The target was an Mce-associated membrane protein from Thermomonosporaceae, possibly a single domain of it, with the sequence: MRARLVRTSPPRSTRAPAAAIALALCAVAGCGSSGSSSSGELAPSGTFDGGDAAASPAADAPSTIPTAQLFETVLKRYREYQAAYKKAYEKNDPSELDAVAMDPLLTKITKDIEATKARGEVWRFTTTLNPRVYARSEDSTKIYIVDCVRTLVGYRYSAETGERLDGGSGGAHLFRTTLQYDSGVWKAAVSVRDKQC

The starting binder was a nanobody (VHH) with the sequence: QVQLVETGGGSVQAGDSLTLSCAASERTESLFDMGWYRQVPGKEREPVAALKPLDDRTNYADSVEGRFTISRDNAKNTMYLRMSSLKPEDTAVYYCAAPSFEDSDDTYKYWGQGTQVTVSS

The site centred on target strands presenting hydrophobic Y134, Y144, V146 and L174, with R176, T178, V190 and D194 nearby. The nanobody approached mainly through its CDR1 and CDR3 loops, assisted by CDR2. Residues are numbered sequentially along each chain, not by an antibody scheme, and all mutations were in the binder. Every structure, and every gain, loss or tie in binding, was a computational estimate, not a measurement.

## Round 1: positions 102 and 106

Compared with the starting design, E102→P with D106→T was predicted to bind far more weakly. In CDR3, E102 had hydrogen-bonded to target T178 and rested against V190, while D106 only grazed target R4. The variant could not be placed reliably. Proline lacks a polar side chain and constrains the backbone, making it the likelier cause.

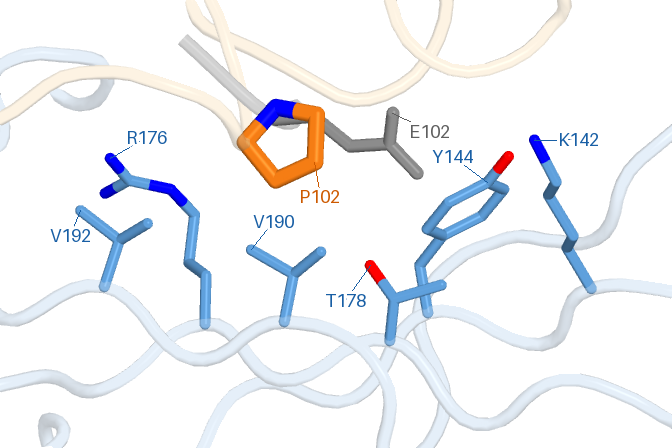
E102→P near target R176, T178 and V190, with the old side chain gray, the new one orange and target residues blue. Only one of the repeated predictions is pictured each time, with dashes for its possible hydrogen bonds; the text follows the consensus of the predictions, so the two can differ.

## Round 2: positions 32 and 54

F32→K with L54→I lowered the predicted affinity. F32 in CDR1 had lain against target Y134 and R176, and L54 in CDR2 against Y134, V146 and L174. No dependable complex emerged. Lysine may have been unwelcome beside a hydrophobic patch and a positive arginine, although isoleucine's different branching could also have mattered.

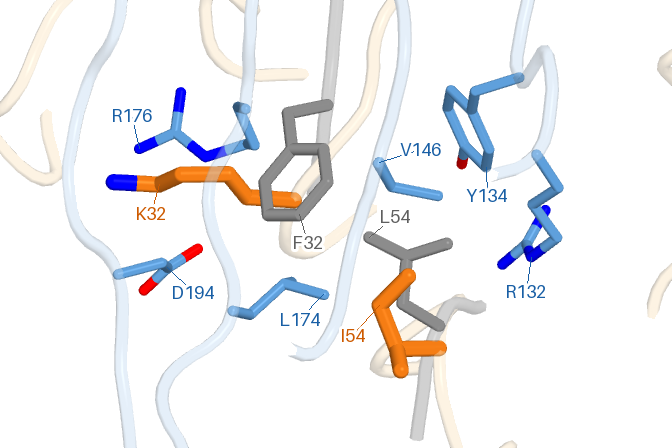
F32→K and L54→I near target Y134, V146, L174 and R176.

## Round 3: positions 27 and 53

R27→Y with P53→T proved inconsequential for predicted binding. The binder shifted, and CDR1 position 27 lost its contact with target E138. In CDR2, threonine made a hydrogen bond to target Y134, which proline had only brushed. The effects either were small or cancelled, and the starting design remained the current lead.

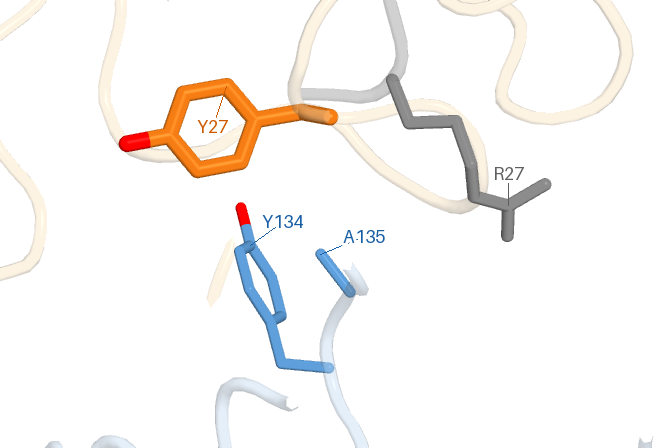
R27→Y near target Y134 and A135, with the old binder laid onto the new pose.

## Round 4: positions 29 and 100

The E29→A, S100→V variant was modelled as a worse binder than the current lead. Alanine lost the glutamate's contact with target Y144, and as the binder moved, its R27 and S30 left target E138 and Y144. V100 in CDR3 gained a backbone hydrogen bond to target R176, but binder D106 approached the similarly negative target D194. The loosening of CDR1 plausibly outweighed the new bond.

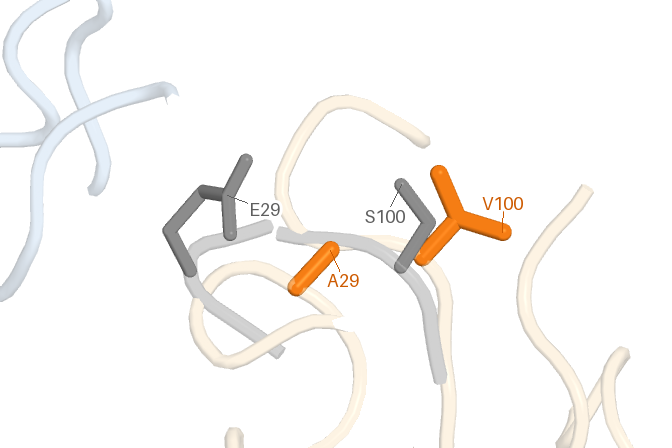
E29→A and S100→V, with the old binder laid onto the new pose and no target residue close enough to draw.

## Round 5: positions 27, 31 and 32

Introducing R27→L, L31→Q and F32→Y into CDR1 impaired predicted binding. L27 lost target E138, while Q31 kept the backbone hydrogen bond to target Y134 and added packing there. Y32 also bonded to Y134 through the backbone but lacked the phenylalanine's packing against Y134 and R176. The repositioned binder gained a contact with target S137 but withdrew S30 from Y144. Polar contacts seemed a poor exchange for the lost packing.

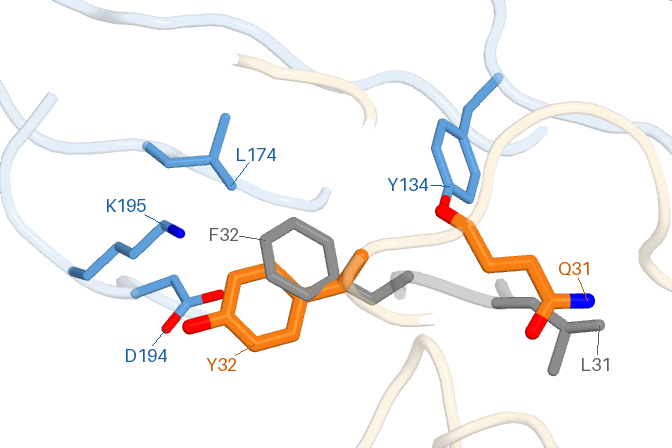
F32→Y and L31→Q near target Y134, L174 and D194, with the old binder laid onto the new pose.

## Round 6: positions 30, 101 and 102

Against the current lead, S30→M, F101→D and E102→G gave much weaker predicted binding, with no credible bound arrangement. S30 had touched target Y144, and F101 in CDR3 had nestled among target Y134, Y144, V146 and R176. Aspartate would put a charge on this largely hydrophobic surface, while glycine would remove the side chain reaching target T178. Either might have sufficed.

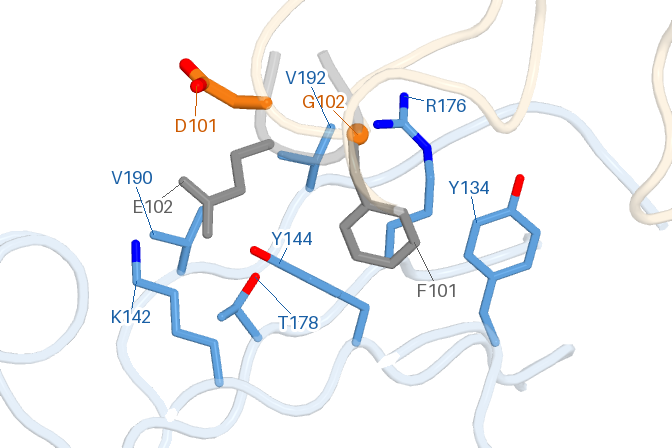
F101→D and E102→G near target Y134, Y144, R176 and T178, with the variant laid onto the earlier design's pose.

## Round 7: positions 30 and 53

S30→V with P53→L raised the predicted affinity, and this variant became the current lead. Where serine had met only target Y144, valine also reached Y134 and A135. L53, like proline, only skimmed Y134, and the binder resettled without the contact between its R27 and target E138. A small hydrophobic group beside the tyrosines offered the clearest explanation, though leucine may have helped by changing the CDR2 backbone.

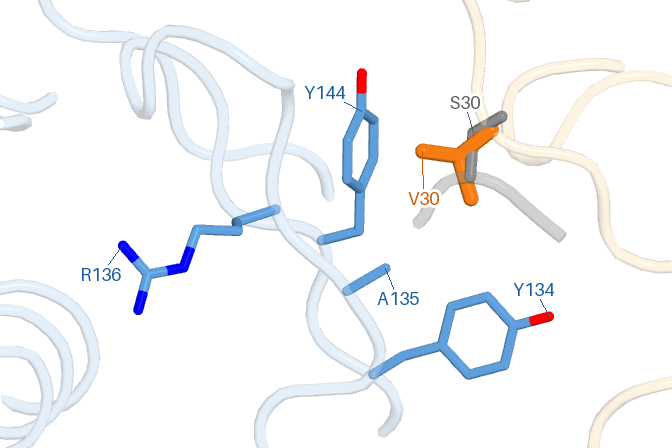
S30→V near target Y134, A135 and Y144.

## Round 8: positions 32, 100 and 104

F32→M, S100→T and S104→R were together neutral in the prediction and were not kept. Methionine retained target Y134 and R176 but lost L174. T100 gained a backbone hydrogen bond to target R176, while R104 loosened the serine's contact with V192. With the binder slightly differently seated, F101 reached target I145, E102 lost packing against T178, and D105 neared the like-charged D194. Methionine's hydrophobicity may have let it stand in for phenylalanine.

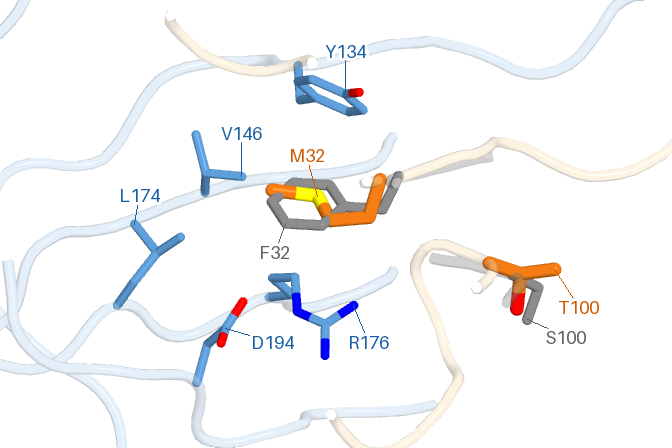
F32→M and S100→T near target Y134, V146, L174 and R176.

## Round 9: positions 59, 100 and 104

The N59→S, S100→N, S104→T variant was expected to bind the target less well than the current lead. In CDR2, serine lost the asparagine's faint contacts with the target's first residues. N100 remained marginal to target R176, and T104 had less contact with V192 than serine had. The binder moved, bringing L54 against target L174. These modest changes did not clearly explain the decline.

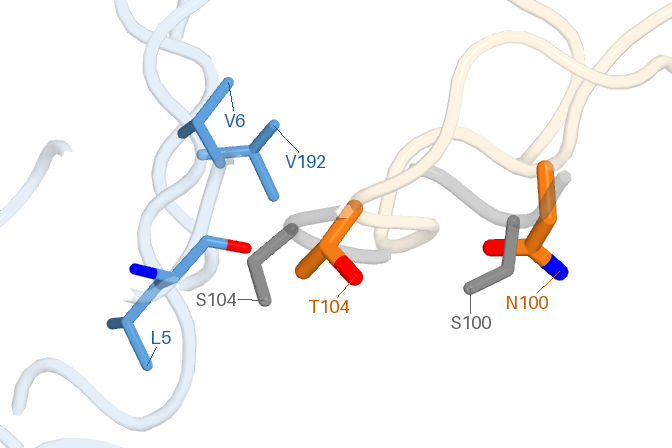
S104→T and S100→N near target L5, V6 and V192.

## Round 10: positions 101 and 102

When F101→Q and E102→L were introduced, predicted binding was severely impaired, and no trustworthy pose remained. Glutamine removed the ring lying among target Y134, Y144, V146, R176 and T177, while leucine could not reproduce the glutamate's hydrogen bond to T178. The result suggested that the site wanted a hydrophobic residue followed by a polar one, and not the reverse.

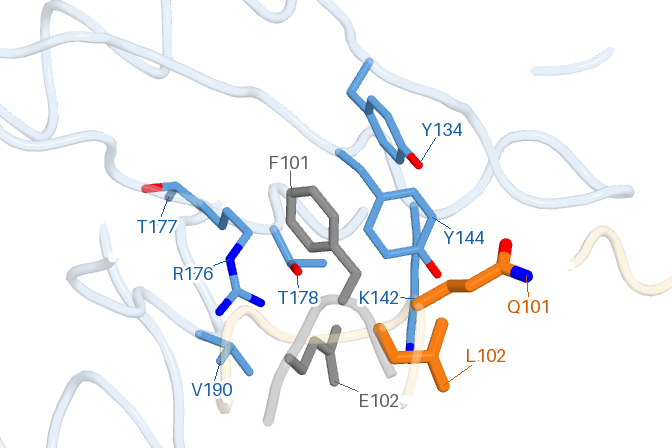
F101→Q and E102→L near target Y134, Y144, R176 and T178, with the variant laid onto the earlier design's pose.

## Round 11: positions 33 and 104

Relative to the current lead, D33→R with S104→D gave stronger predicted binding, and both were carried forward. D33 in CDR1 had made no lasting contact, whereas arginine formed a salt bridge with target D194, despite lying near the positive R176. D104 touched target R176 and V192 only lightly. In the adjusted pose, binder D105 paired with R176 but also approached D194. The new charge pairs probably outweighed the repulsions.

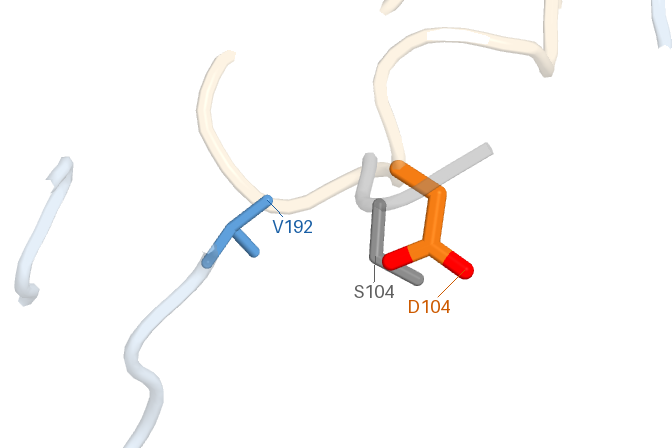
S104→D near target V192.

## Round 12: positions 99, 100 and 104

With P99→L, S100→G and D104→P in CDR3, computed affinity went up, and the variant became the current lead. L99 came into faint contact with target R176, G100 made a backbone hydrogen bond to it, and P104 stayed peripheral. Binder F32 gained target V146 and F101 gained I145, while D105 lost its salt bridge to R176. Moving a proline and adding a flexible glycine may have seated both rings better. The backbone bond was an incomplete explanation, having appeared without net benefit in rounds 4 and 8.

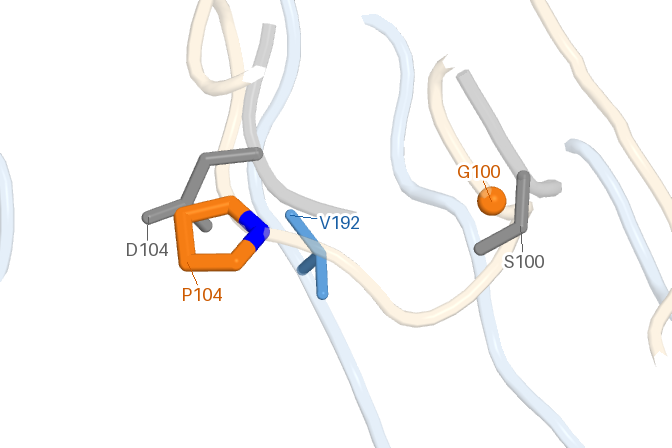
D104→P and S100→G near target V192.

## Round 13: positions 28 and 107

T28→N with T107→E was judged immaterial to predicted binding and was not retained. Position 28 in CDR1 had no persistent target contact with either side chain. Glutamate at 107 in CDR3 gave up the threonine's contact with target P11, which suggested that this loop contact contributed little.

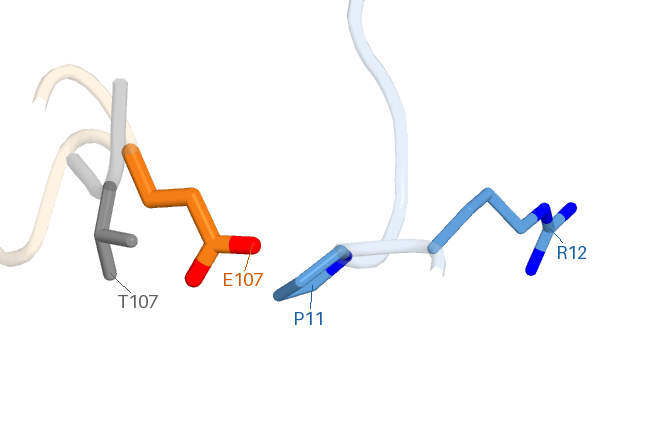
T107→E near target P11 and R12.

## Round 14: positions 101 and 103

The F101→W, D103→M variant was modelled as a far worse binder than the current lead. Both positions kept their backbone hydrogen bonds to target R176, and tryptophan preserved the phenylalanine's contacts except T177. The binder was displaced, however, and its F32 lost target Y134 and V146, while L54 picked up V146. The larger ring may have pushed CDR1 away, though methionine's contribution could not be separated.

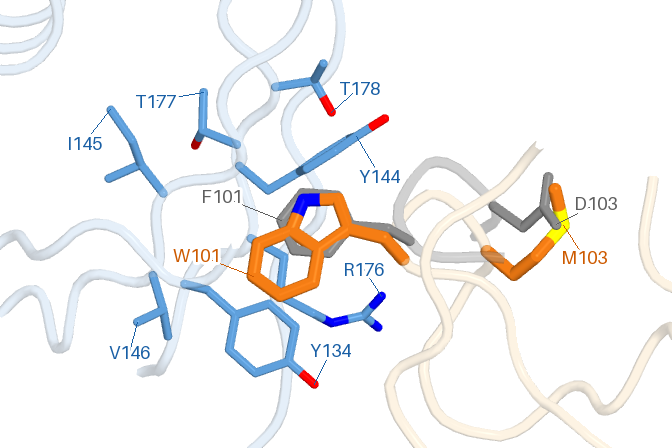
F101→W and D103→M near target Y134, Y144, V146 and R176.

## Round 15: positions 32, 102 and 105

Once F32→H, E102→Y and D105→T were made, predicted binding deteriorated sharply and the complex could not be modelled with confidence. Histidine put a more polar ring where F32 had met target Y134, V146, L174 and R176. Tyrosine added bulk at the glutamate's contact with target T178, and threonine removed the charge that D105 had paired with target K195. Each was a plausible cause.

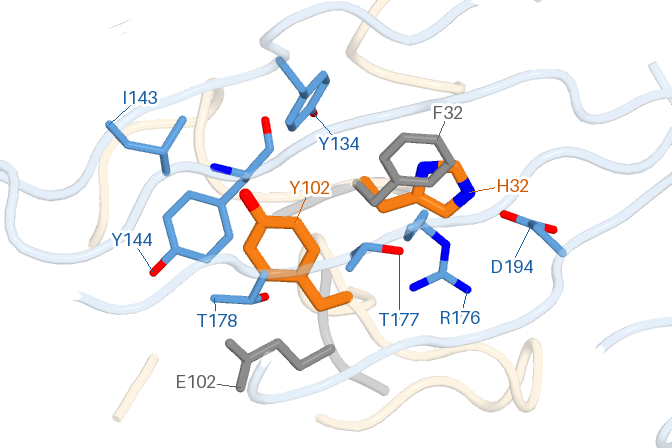
E102→Y and F32→H near target Y134, R176 and T178, with the variant laid onto the earlier design's pose.

## Round 16: positions 53 and 99

Beside the current lead, L53→D with L99→V was predicted to be far weaker. Aspartate lay against hydrophobic target L174 and near negative D194, an unfavourable setting on both counts, while valine lost the light touch on R176. The binder reoriented, with L54 trading target Y134 for R132, V146 and L174, and D105 leaving D194. The misplaced charge seemed the likelier cause.

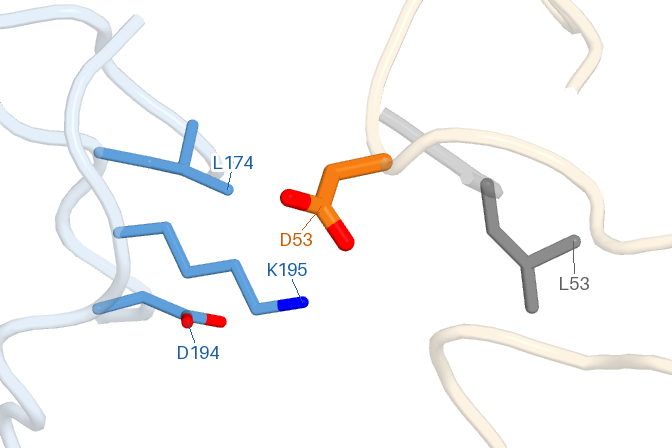
L53→D near target L174, D194 and K195, with the old binder laid onto the new pose.

## Round 17: positions 29, 56 and 107

E29→P, D56→G and T107→E left the predicted affinity essentially level, so the current lead stood. Positions 29 and 56 did not engage the target before or after, and E107 again lost target P11. Binder L54 gained target V146 and E102 gained Y144, without net benefit. The mutated positions appeared tolerant in this design.

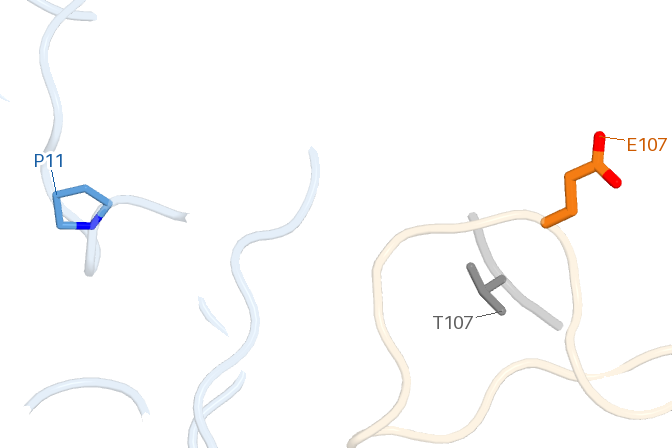
T107→E near target P11.

## Round 18: positions 31, 53 and 101

The prediction for L31→F, L53→N and F101→L was strongly detrimental. F31 lost the backbone hydrogen bond to target Y134, while N53 gained one. Leucine at 101 kept its backbone bond to target R176 but packed against only Y134 and Y144. As the binder moved, its V30 and F32 left Y134, and F32 left V146. New polar contacts, including a salt bridge from binder E102 to target K142, apparently could not replace the hydrophobic packing.

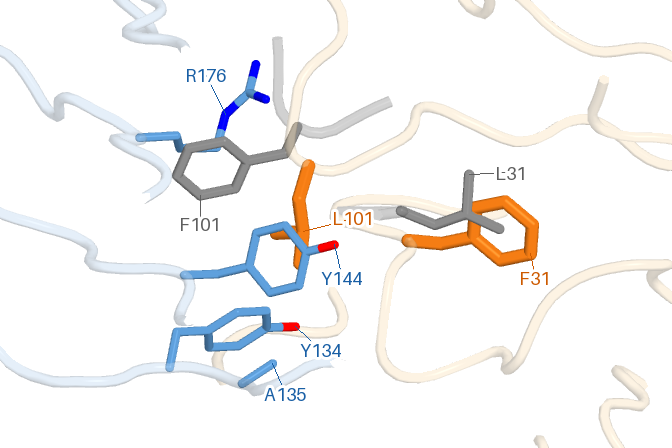
F101→L and L31→F near target Y134, Y144 and R176, with the old binder laid onto the new pose.

## The final design and the target's preferences

The best design overall came from round 12 and carried S30→V, D33→R, P53→L, P99→L, S100→G and S104→P. It was predicted to bind far better than the starting nanobody, with a confidently modelled interface.

Its sequence was: QVQLVETGGGSVQAGDSLTLSCAASERTEVLFRMGWYRQVPGKEREPVAALKLLDDRTNYADSVEGRFTISRDNAKNTMYLRMSSLKPEDTAVYYCAALGFEDPDDTYKYWGQGTQVTVSS

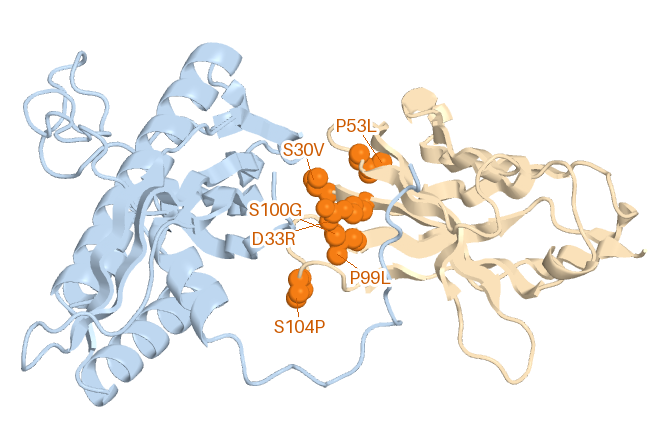
The final complex, with the target pale blue, the binder pale orange and side chains differing from the start as orange spheres.

Because mutations were always combined, preferences at single positions remained inferences. The predictions favoured hydrophobic cover of target Y134, Y144 and V146, supplied by binder F101 and F32 and flanked by V30 and L54. Every variant replacing F101 or E102, the hydrogen-bond partner of target T178, fared far worse. At position 32, methionine was tolerated, whereas variants with more polar residues declined.

Around this core, the predictions favoured backbone hydrogen bonds from binder L31 to target Y134 and from G100, F101 and D103 to target R176, with a CDR3 containing L99 and P104. They also favoured a positive side chain at binder 33 facing target D194, while acidic binder D105 and D106 paired with target K195. Binder positions 28, 29, 56 and 107 allowed some freedom. The changes to avoid were resizing the ring at 101, replacing the glutamate at 102, placing charge at 32 or an acid at 53, and trading central hydrophobic packing for extra polar contacts.